# Nanobody variants against a core-binding domain protein

The target was a core-binding (CB) domain-containing protein from Actinomycetes.

Target sequence: MTEPQREQLAEAQAELLRALLAGGPTPSGFDPERLRVEADALLAKRRRVVAMLEPDARAELDDDFVQLFNEYARTNPRQVGTRAREDAAGFVEWARGQGRLERPRTRWWTFRRATGNGR

Starting nanobody, numbered sequentially along the chain: QVQLVESGGGMVQPGGSLRLSCAASGFTFDIDIDSWVRRAPGKGPEWVSTILKLTGLLYYADSVKGRFTISRDNAKNTLYLQMNSLKPEDTALYYCARVSFDDDDGDLPHHWGQGTQVTVSS

Co-folded model of the target and the binder:
Amino acid sequence: MTEPQREQLAEAQAELLRALLAGGPTPSGFDPERLRVEADALLAKRRRVVAMLEPDARAELDDDFVQLFNEYARTNPRQVGTRAREDAAGFVEWARGQGRLERPRTRWWTFRRATGNGR
Amino acid sequence: QVQLVESGGGMVQPGGSLRLSCAASGFTFDIDIDSWVRRAPGKGPEWVSTILKLTGLLYYADSVKGRFTISRDNAKNTLYLQMNSLKPEDTALYYCARVSFDDDDGDLPHHWGQGTQVTVSS
Repeated sequence: MTEPQREQLAEAQAELLRALLAGGPTPSGFDPERLRVEADALLAKRRRVVAMLEPDARAELDDDFVQLFNEYARTNPRQVGTRAREDAAGFVEWARGQGRLERPRTRWWTFRRATGNGR
Repeated sequence: QVQLVESGGGMVQPGGSLRLSCAASGFTFDIDIDSWVRRAPGKGPEWVSTILKLTGLLYYADSVKGRFTISRDNAKNTLYLQMNSLKPEDTALYYCARVSFDDDDGDLPHHWGQGTQVTVSS
């Protein structure tokens, strides 16, 4: 199957995937409350993975992490076929842009803090 | 990696039944979003049905509701589409698709089969 054929087929699913991953409207024929259960599970998994990949950012945000990640996720959909490390980096950049996470002072200081704060 | 292979298509008269299978090889995850999508001659692709592995929720396009049943056998890693009361309008190439949340690395892979032909004619 060619790449253009895959893109056309993927478009047929796009509304469902937006609803599950990006907070998009519920497609016709779907039960919105039940679909939200699945979307919430995906969000929770996405959040846990970002916490694992960015432990320094997770630690700095502490009790605010869940709320801030959920804000980020609502406007920054996870794209199908993408890597979790890109998502985690996107969250950190977003949080810095919001003033909710300090910008790194130097790369080596940031690296030391990240490696020393693996909880 | 994950490969999807559809089977069970064929020719059938209006009012007949077919059961499509989509055998998946490779890993499966807590979150698999499994769908059937069809493409009729001269038309664009049409979503048919979805089953969500985590919740067991089932969804159908209005055009097939009440006639088609999606199901999944987790032990066999196989998706099914039971198609009853088939109409000429159901003639299409039927594809299965899977979007997964990979438990190990958090990636979000998307896979398609090659399709199986269903032809409904007098």

All structures and effects on binding described here were computed, not measured.

## Trial 1: L57W

With L57W in CDR2, the nanobody was expected to bind about as well as the starting design, which remained the reference (the best design so far). Leucine and tryptophan both lay against target R34, so the larger ring found no new partner. The pose shifted: binder I31 left target A41, L42 and K45, while binder D32 gained a salt bridge to that lysine.

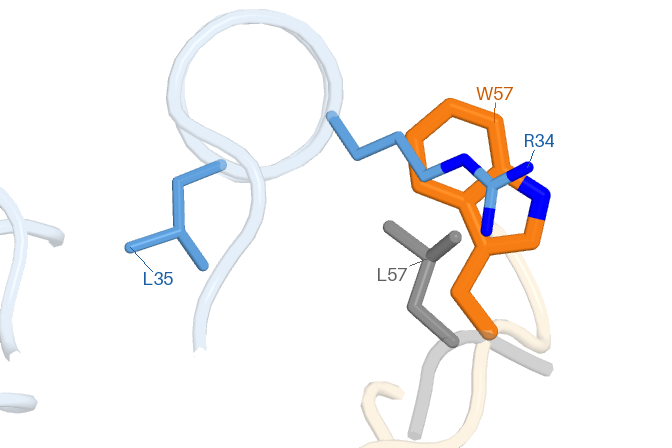
L57W beside target R34 and L35, with the old side chain in gray, the new one in orange and target residues in blue. Dashes in these pictures mark polar contacts in a single prediction; some don't hold up in repeat predictions, and the text doesn't count them.

## Trial 2: V99P/D107Y

The CDR3 pair V99P/D107Y was expected to give a weaker binder. In the reference, V99 touched target L17 and V80, while D107 formed a salt bridge with target R83 and a hydrogen bond to the A84 backbone. The variant could not be placed reliably. Either the lost charge or proline's constraint on the backbone may have been responsible.

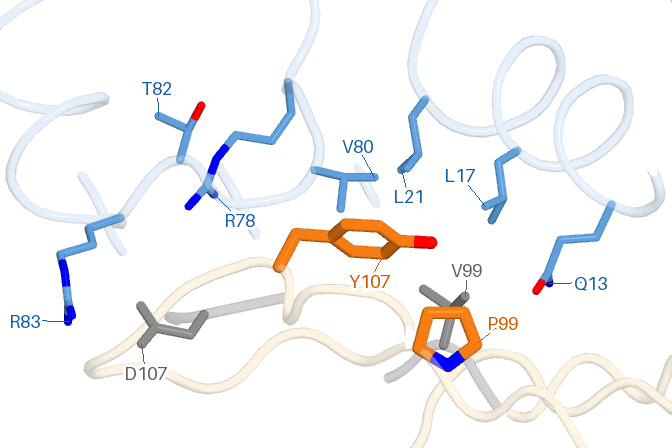
V99P/D107Y with target L17, V80, R83 and nearby residues.

## Trial 3: L52H

L52H in CDR2 made for a weaker predicted binder. The leucine had rested against target E38, but the variant's pose was too uncertain to assign contacts. A rigid, polar ring may fit that spot less well than an aliphatic side chain.

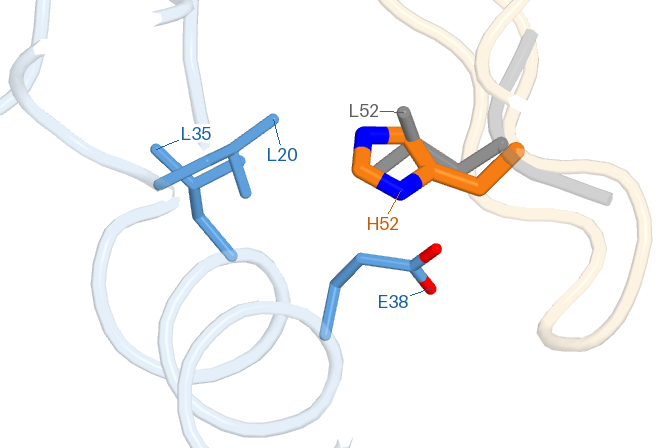
L52H laid onto the reference pose, with target L20, L35 and E38.

## Trial 4: L54A/L108V

L54A/L108V left predicted binding about the same, and the reference was kept. Binder position 54 traded packing against target E38 for a backbone hydrogen bond to it. L108 had touched target L21, R78 and V80 and made backbone hydrogen bonds with G81 and T82, whereas valine held no lasting contact. Binder D32 replaced I31 at target L42 and K45, adding a salt bridge that may have offset the losses.

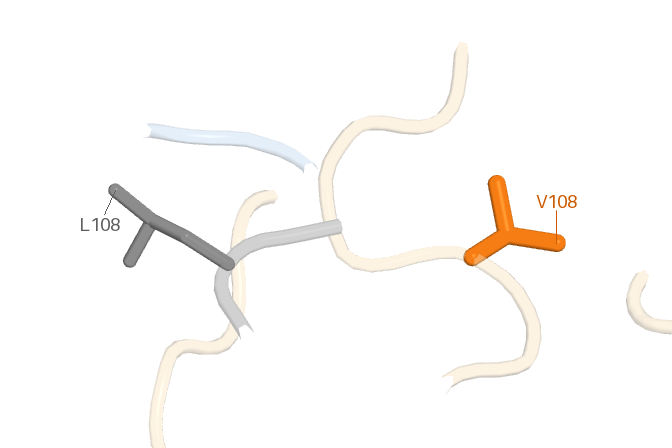
L108V, with the reference binder laid onto the new pose.

## Trial 5: L52D/D107Y

The L52D/D107Y variant was expected to be a much weaker binder. No dependable pose emerged, leaving only the old contacts as a guide. Aspartate at binder position 52 would put a negative charge beside target E38, and tyrosine at 107 could not keep the salt bridge to target R83. Either or both could have contributed.

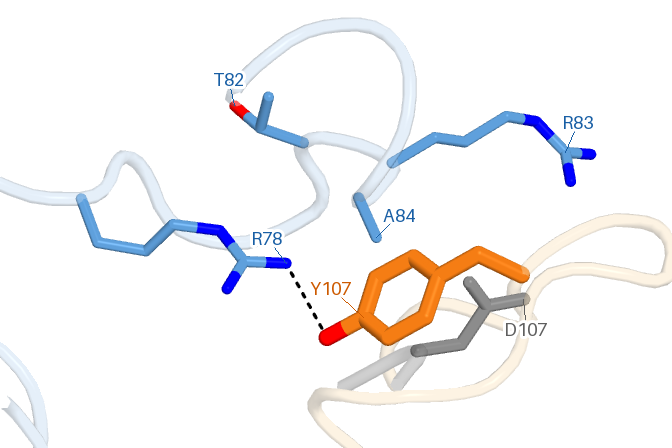
D107Y with target R78, T82, R83 and A84.

## Trial 6: T50Y/L57V

Combining T50Y/L57V in CDR2 gave a weaker binder in the prediction. T50 had contacted target L16, while the tyrosine met target F30 instead, and the shorter V57 only grazed target R34. The pose also moved, taking binder I31 off target A41, L42 and K45. New contacts, including a salt bridge from binder D32 to target K45, apparently did not compensate.

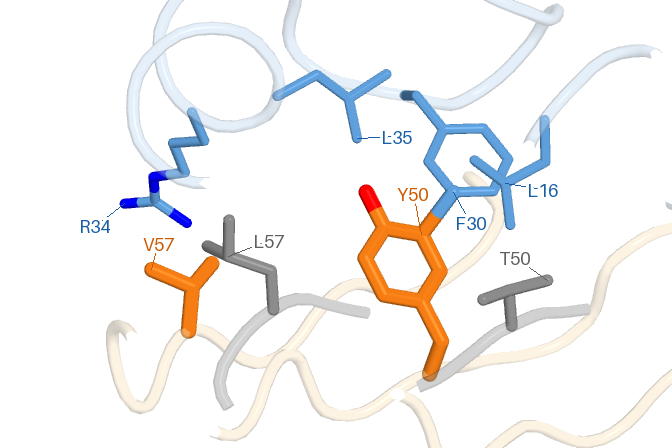
T50Y/L57V with target L16, F30, R34 and L35.

## Trial 7: L54R/V99I

A weaker binder was expected from L54R/V99I. Where leucine had leaned on target E38, R54 made a backbone hydrogen bond to it and touched target A41, but also brought a positive charge close to target R48. I99 lost the valine's contact with target L17 and only brushed Q13 and V80. Charge repulsion and poorer packing were both plausible causes.

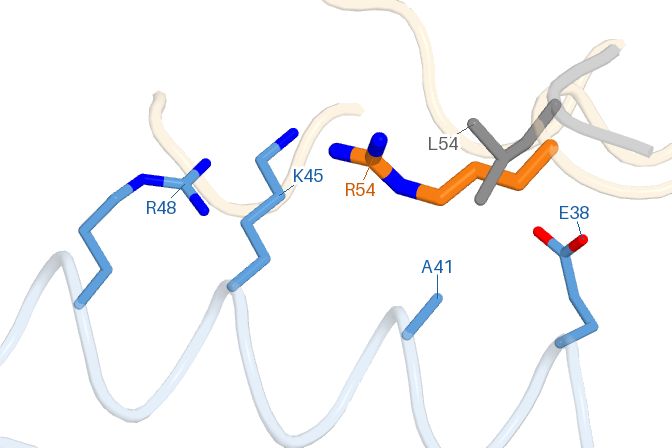
L54R with target E38, A41, K45 and R48.

## Trial 8: Y59R/L108F

Y59R/L108F was predicted to weaken binding. R59 kept the tyrosine's contact with target F30 and added a hydrogen bond to the backbone of target S28. Like leucine, F108 sat against target L21, R78 and V80, but it kept only the G81 backbone bond and lost the one to T82. Losses elsewhere, such as the packing of binder F101 against target V49, may also have mattered.

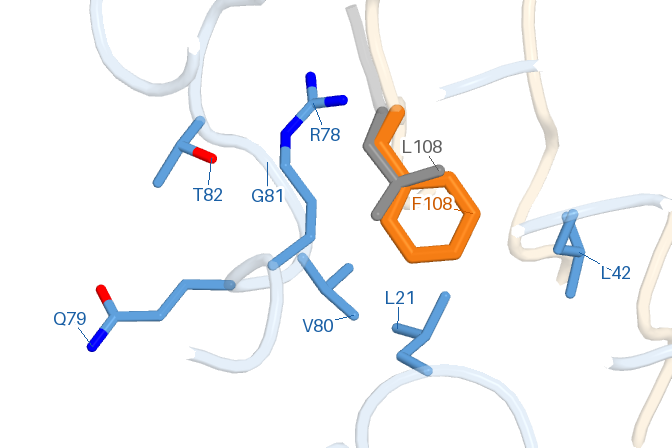
L108F with target L21, L42 and the loop from R78 to T82.

## Trial 9: Y59H/D103E

Y59H/D103E was expected to be a stronger binder and became the reference. Histidine preserved the contact with target F30, while binder position 103 exchanged its salt bridge to target K45 for a backbone hydrogen bond with target A84.

The pose shifted, bringing binder W47, L54 and F101 against target Q13, K45 and L17, respectively, although binder S35 lost its hydrogen bond to target Q13. The gain may have come from this repacking, and it could not be assigned to either substitution alone.

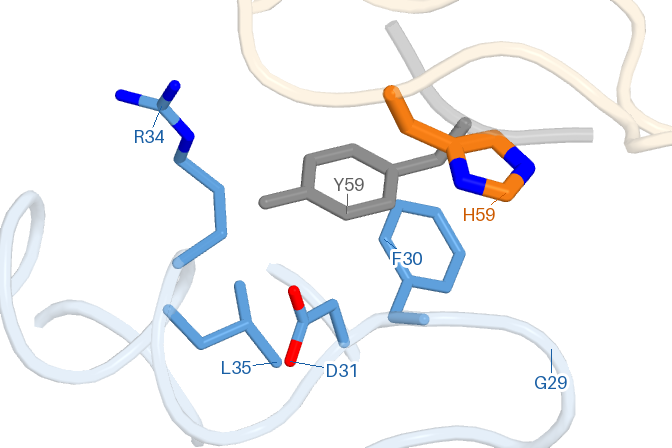
Y59H with target G29, F30, D31, R34 and L35.

## Trial 10: F101D

F101D in CDR3 produced a much weaker predicted binder than the new reference. The phenylalanine had covered a hydrophobic patch formed by target L17, L21 and V80. Aspartate left that patch and made only glancing contact with target K45 and R78. Its charge, though complementary to theirs, seemed a poor substitute for burying nonpolar surface.

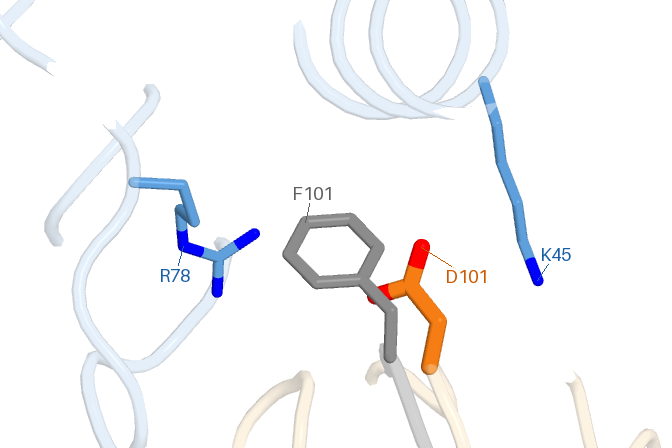
F101D with target K45 and R78, the reference binder laid onto the new pose.

## Trial 11: L58T/E103D

With L58T/E103D, the nanobody was expected to be a weaker binder. L58 had hardly reached target R34, whereas T58 made a backbone hydrogen bond to it. D103 gave up the bond to target A84, regained the K45 salt bridge and touched V49. These local changes did not explain the decline, which may have reflected binder W47 leaving target A12 and Q13, and binder L54 leaving target K45.

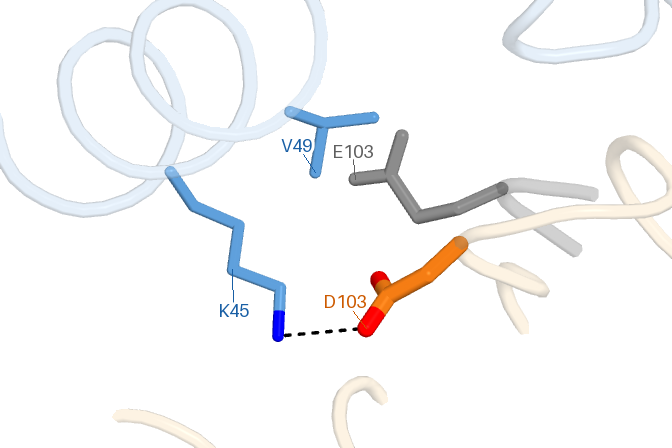
E103D with target K45 and V49, the reference binder laid onto the new pose.

## Trial 12: E103D/G106F

The CDR3 pair E103D/G106F gave a stronger predicted binder and was carried forward as the reference. Glycine had only skimmed target G81, T82 and R83. Phenylalanine settled against target R78, Q79 and V80 and formed a backbone hydrogen bond with G81. In place of its bond to target A84, binder position 103 gained the K45 salt bridge, contact with V49 and a backbone hydrogen bond to R78. Together, the two substitutions appeared to fasten CDR3 more firmly to the target.

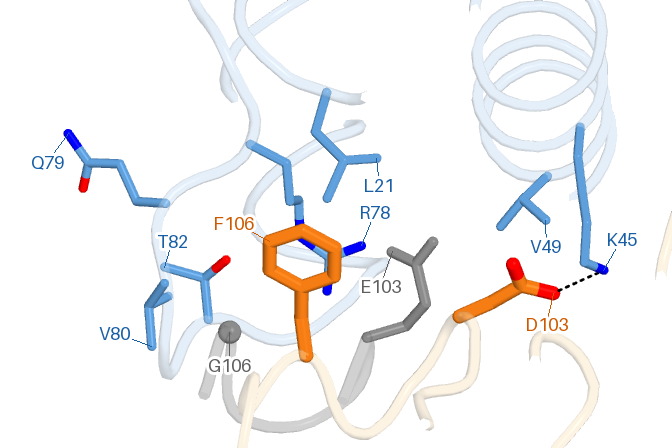
E103D/G106F with target K45, V49, R78, Q79, V80 and nearby residues.

## Trial 13: T50M

T50M in CDR2 was expected to make a stronger binder, and this variant became the reference. Both threonine and methionine touched target F30, so the contacts alone did not account for the gain. The longer, flexible, nonpolar side chain may have fitted the aromatic ring more closely.

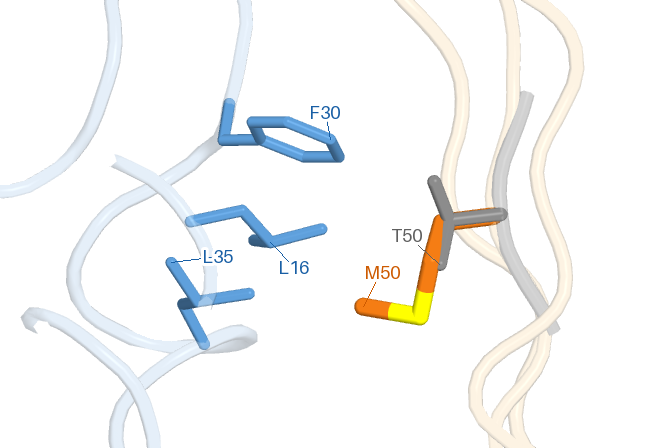
T50M with target L16, F30 and L35.

## Trial 14: L54F/F106A

A much weaker binder was predicted for L54F/F106A. F54 kept the leucine's contacts with target A41 and K45 but exchanged L42 for E38. F106 had engaged target L21 and the loop from R78 to G81, whereas alanine had no consistent partner. The pose shifted too, and binder I31 and L52 both lost target L42. The missing ring at 106 was a plausible cause, though this trial did not separate the substitutions.

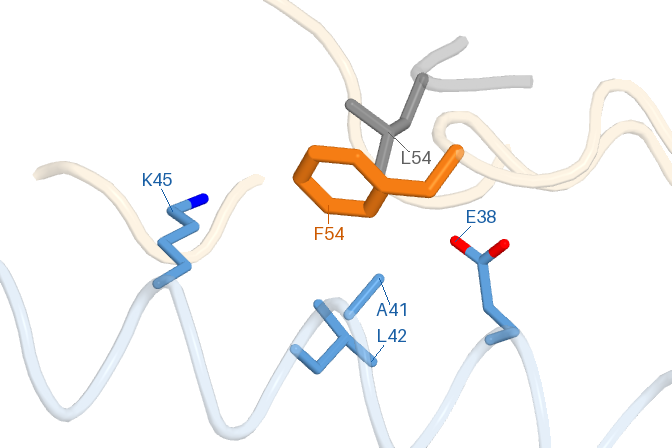
L54F with target E38, A41, L42 and K45, the reference binder laid onto the new pose.

## Trial 15: F106N

On its own, F106N was expected to give a much weaker binder. Asparagine kept neither the ring's packing against target L21, R78, Q79 and V80 nor the backbone bond to G81. Binder F101 picked up target L17 and L42, but binder I31 and V99 lost contacts. This single substitution isolated position 106 and suggested that a large nonpolar side chain anchored CDR3 there.

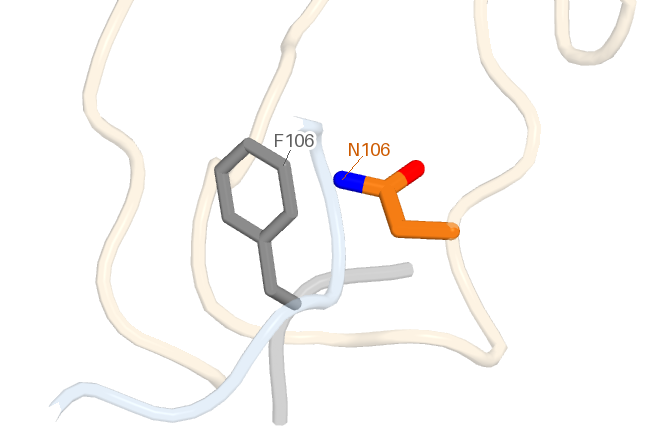
F106N, with the reference binder laid onto the new pose.

## Trial 16: D103E/F106G

D103E/F106G weakened predicted binding greatly. D103 had held a salt bridge to target K45, contact with V49 and backbone bonds to R78 and A84, while glutamate merely grazed target R83. Glycine retained none of the contacts of binder F106. The pair reversed the substitutions of trial 12, and both comparisons favored D103 together with F106.

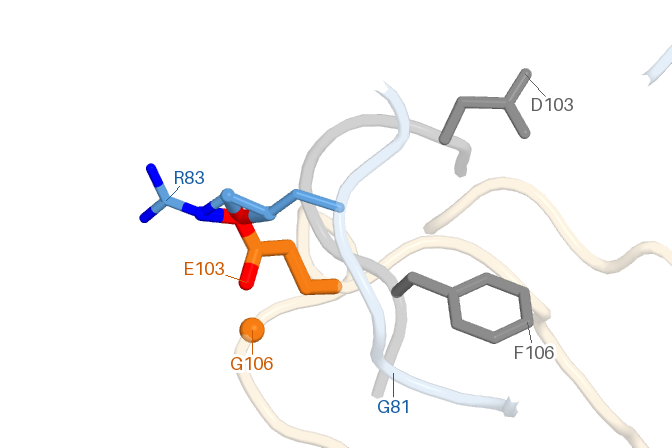
D103E/F106G with target G81 and R83, the reference binder laid onto the new pose.

## Overall result

The best design was the variant from trial 13, which differed from the start by T50M/Y59H/G106F. It was expected to be a much stronger binder than the starting nanobody, and its interface was modelled with confidence.

Final sequence: QVQLVESGGGMVQPGGSLRLSCAASGFTFDIDIDSWVRRAPGKGPEWVSMILKLTGLLHYADSVKGRFTISRDNAKNTLYLQMNSLKPEDTALYYCARVSFDDDDFDLPHHWGQGTQVTVSS

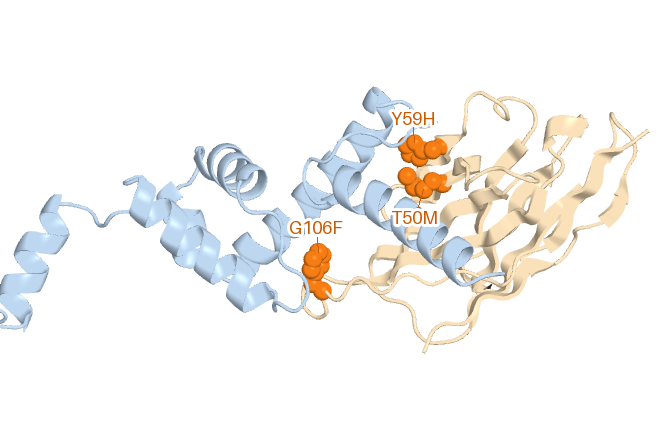
The whole final complex, with the target in pale blue, the binder in pale orange and the T50M/Y59H/G106F side chains as orange spheres.

## What the target wants from a binder

The predictions most clearly favored large hydrophobic side chains at binder positions 101 and 106, facing target L21 and the loop from R78 to G81. Phenylalanine served at both, with binder V99 and L108 covering neighboring target L17. Alongside F106, aspartate at 103 was favored, pairing with target K45, although that position was never changed alone.

In CDR2, the predictions favored methionine at 50 against target F30 and leucine at 52 against target E38 and L42. Histidine at 59 ended up touching target F30 and hydrogen-bonding to E38, but its own contribution was not isolated. Binder framework residues, including R39, P45, W47, Y95 and W112, lined the target's N-terminal region and were never varied.

The clearest changes to avoid were small polar or charged residues in place of binder F101 or F106, and histidine at 52. Paired substitutions also argued, less firmly, against an acid at 52 near target E38, arginine at 54 near target R48, proline or isoleucine at 99, and tyrosine at 107. Bulk alone was not rewarded, as L57W showed, and a new hydrogen bond or salt bridge often failed to improve predicted binding when packing was lost elsewhere.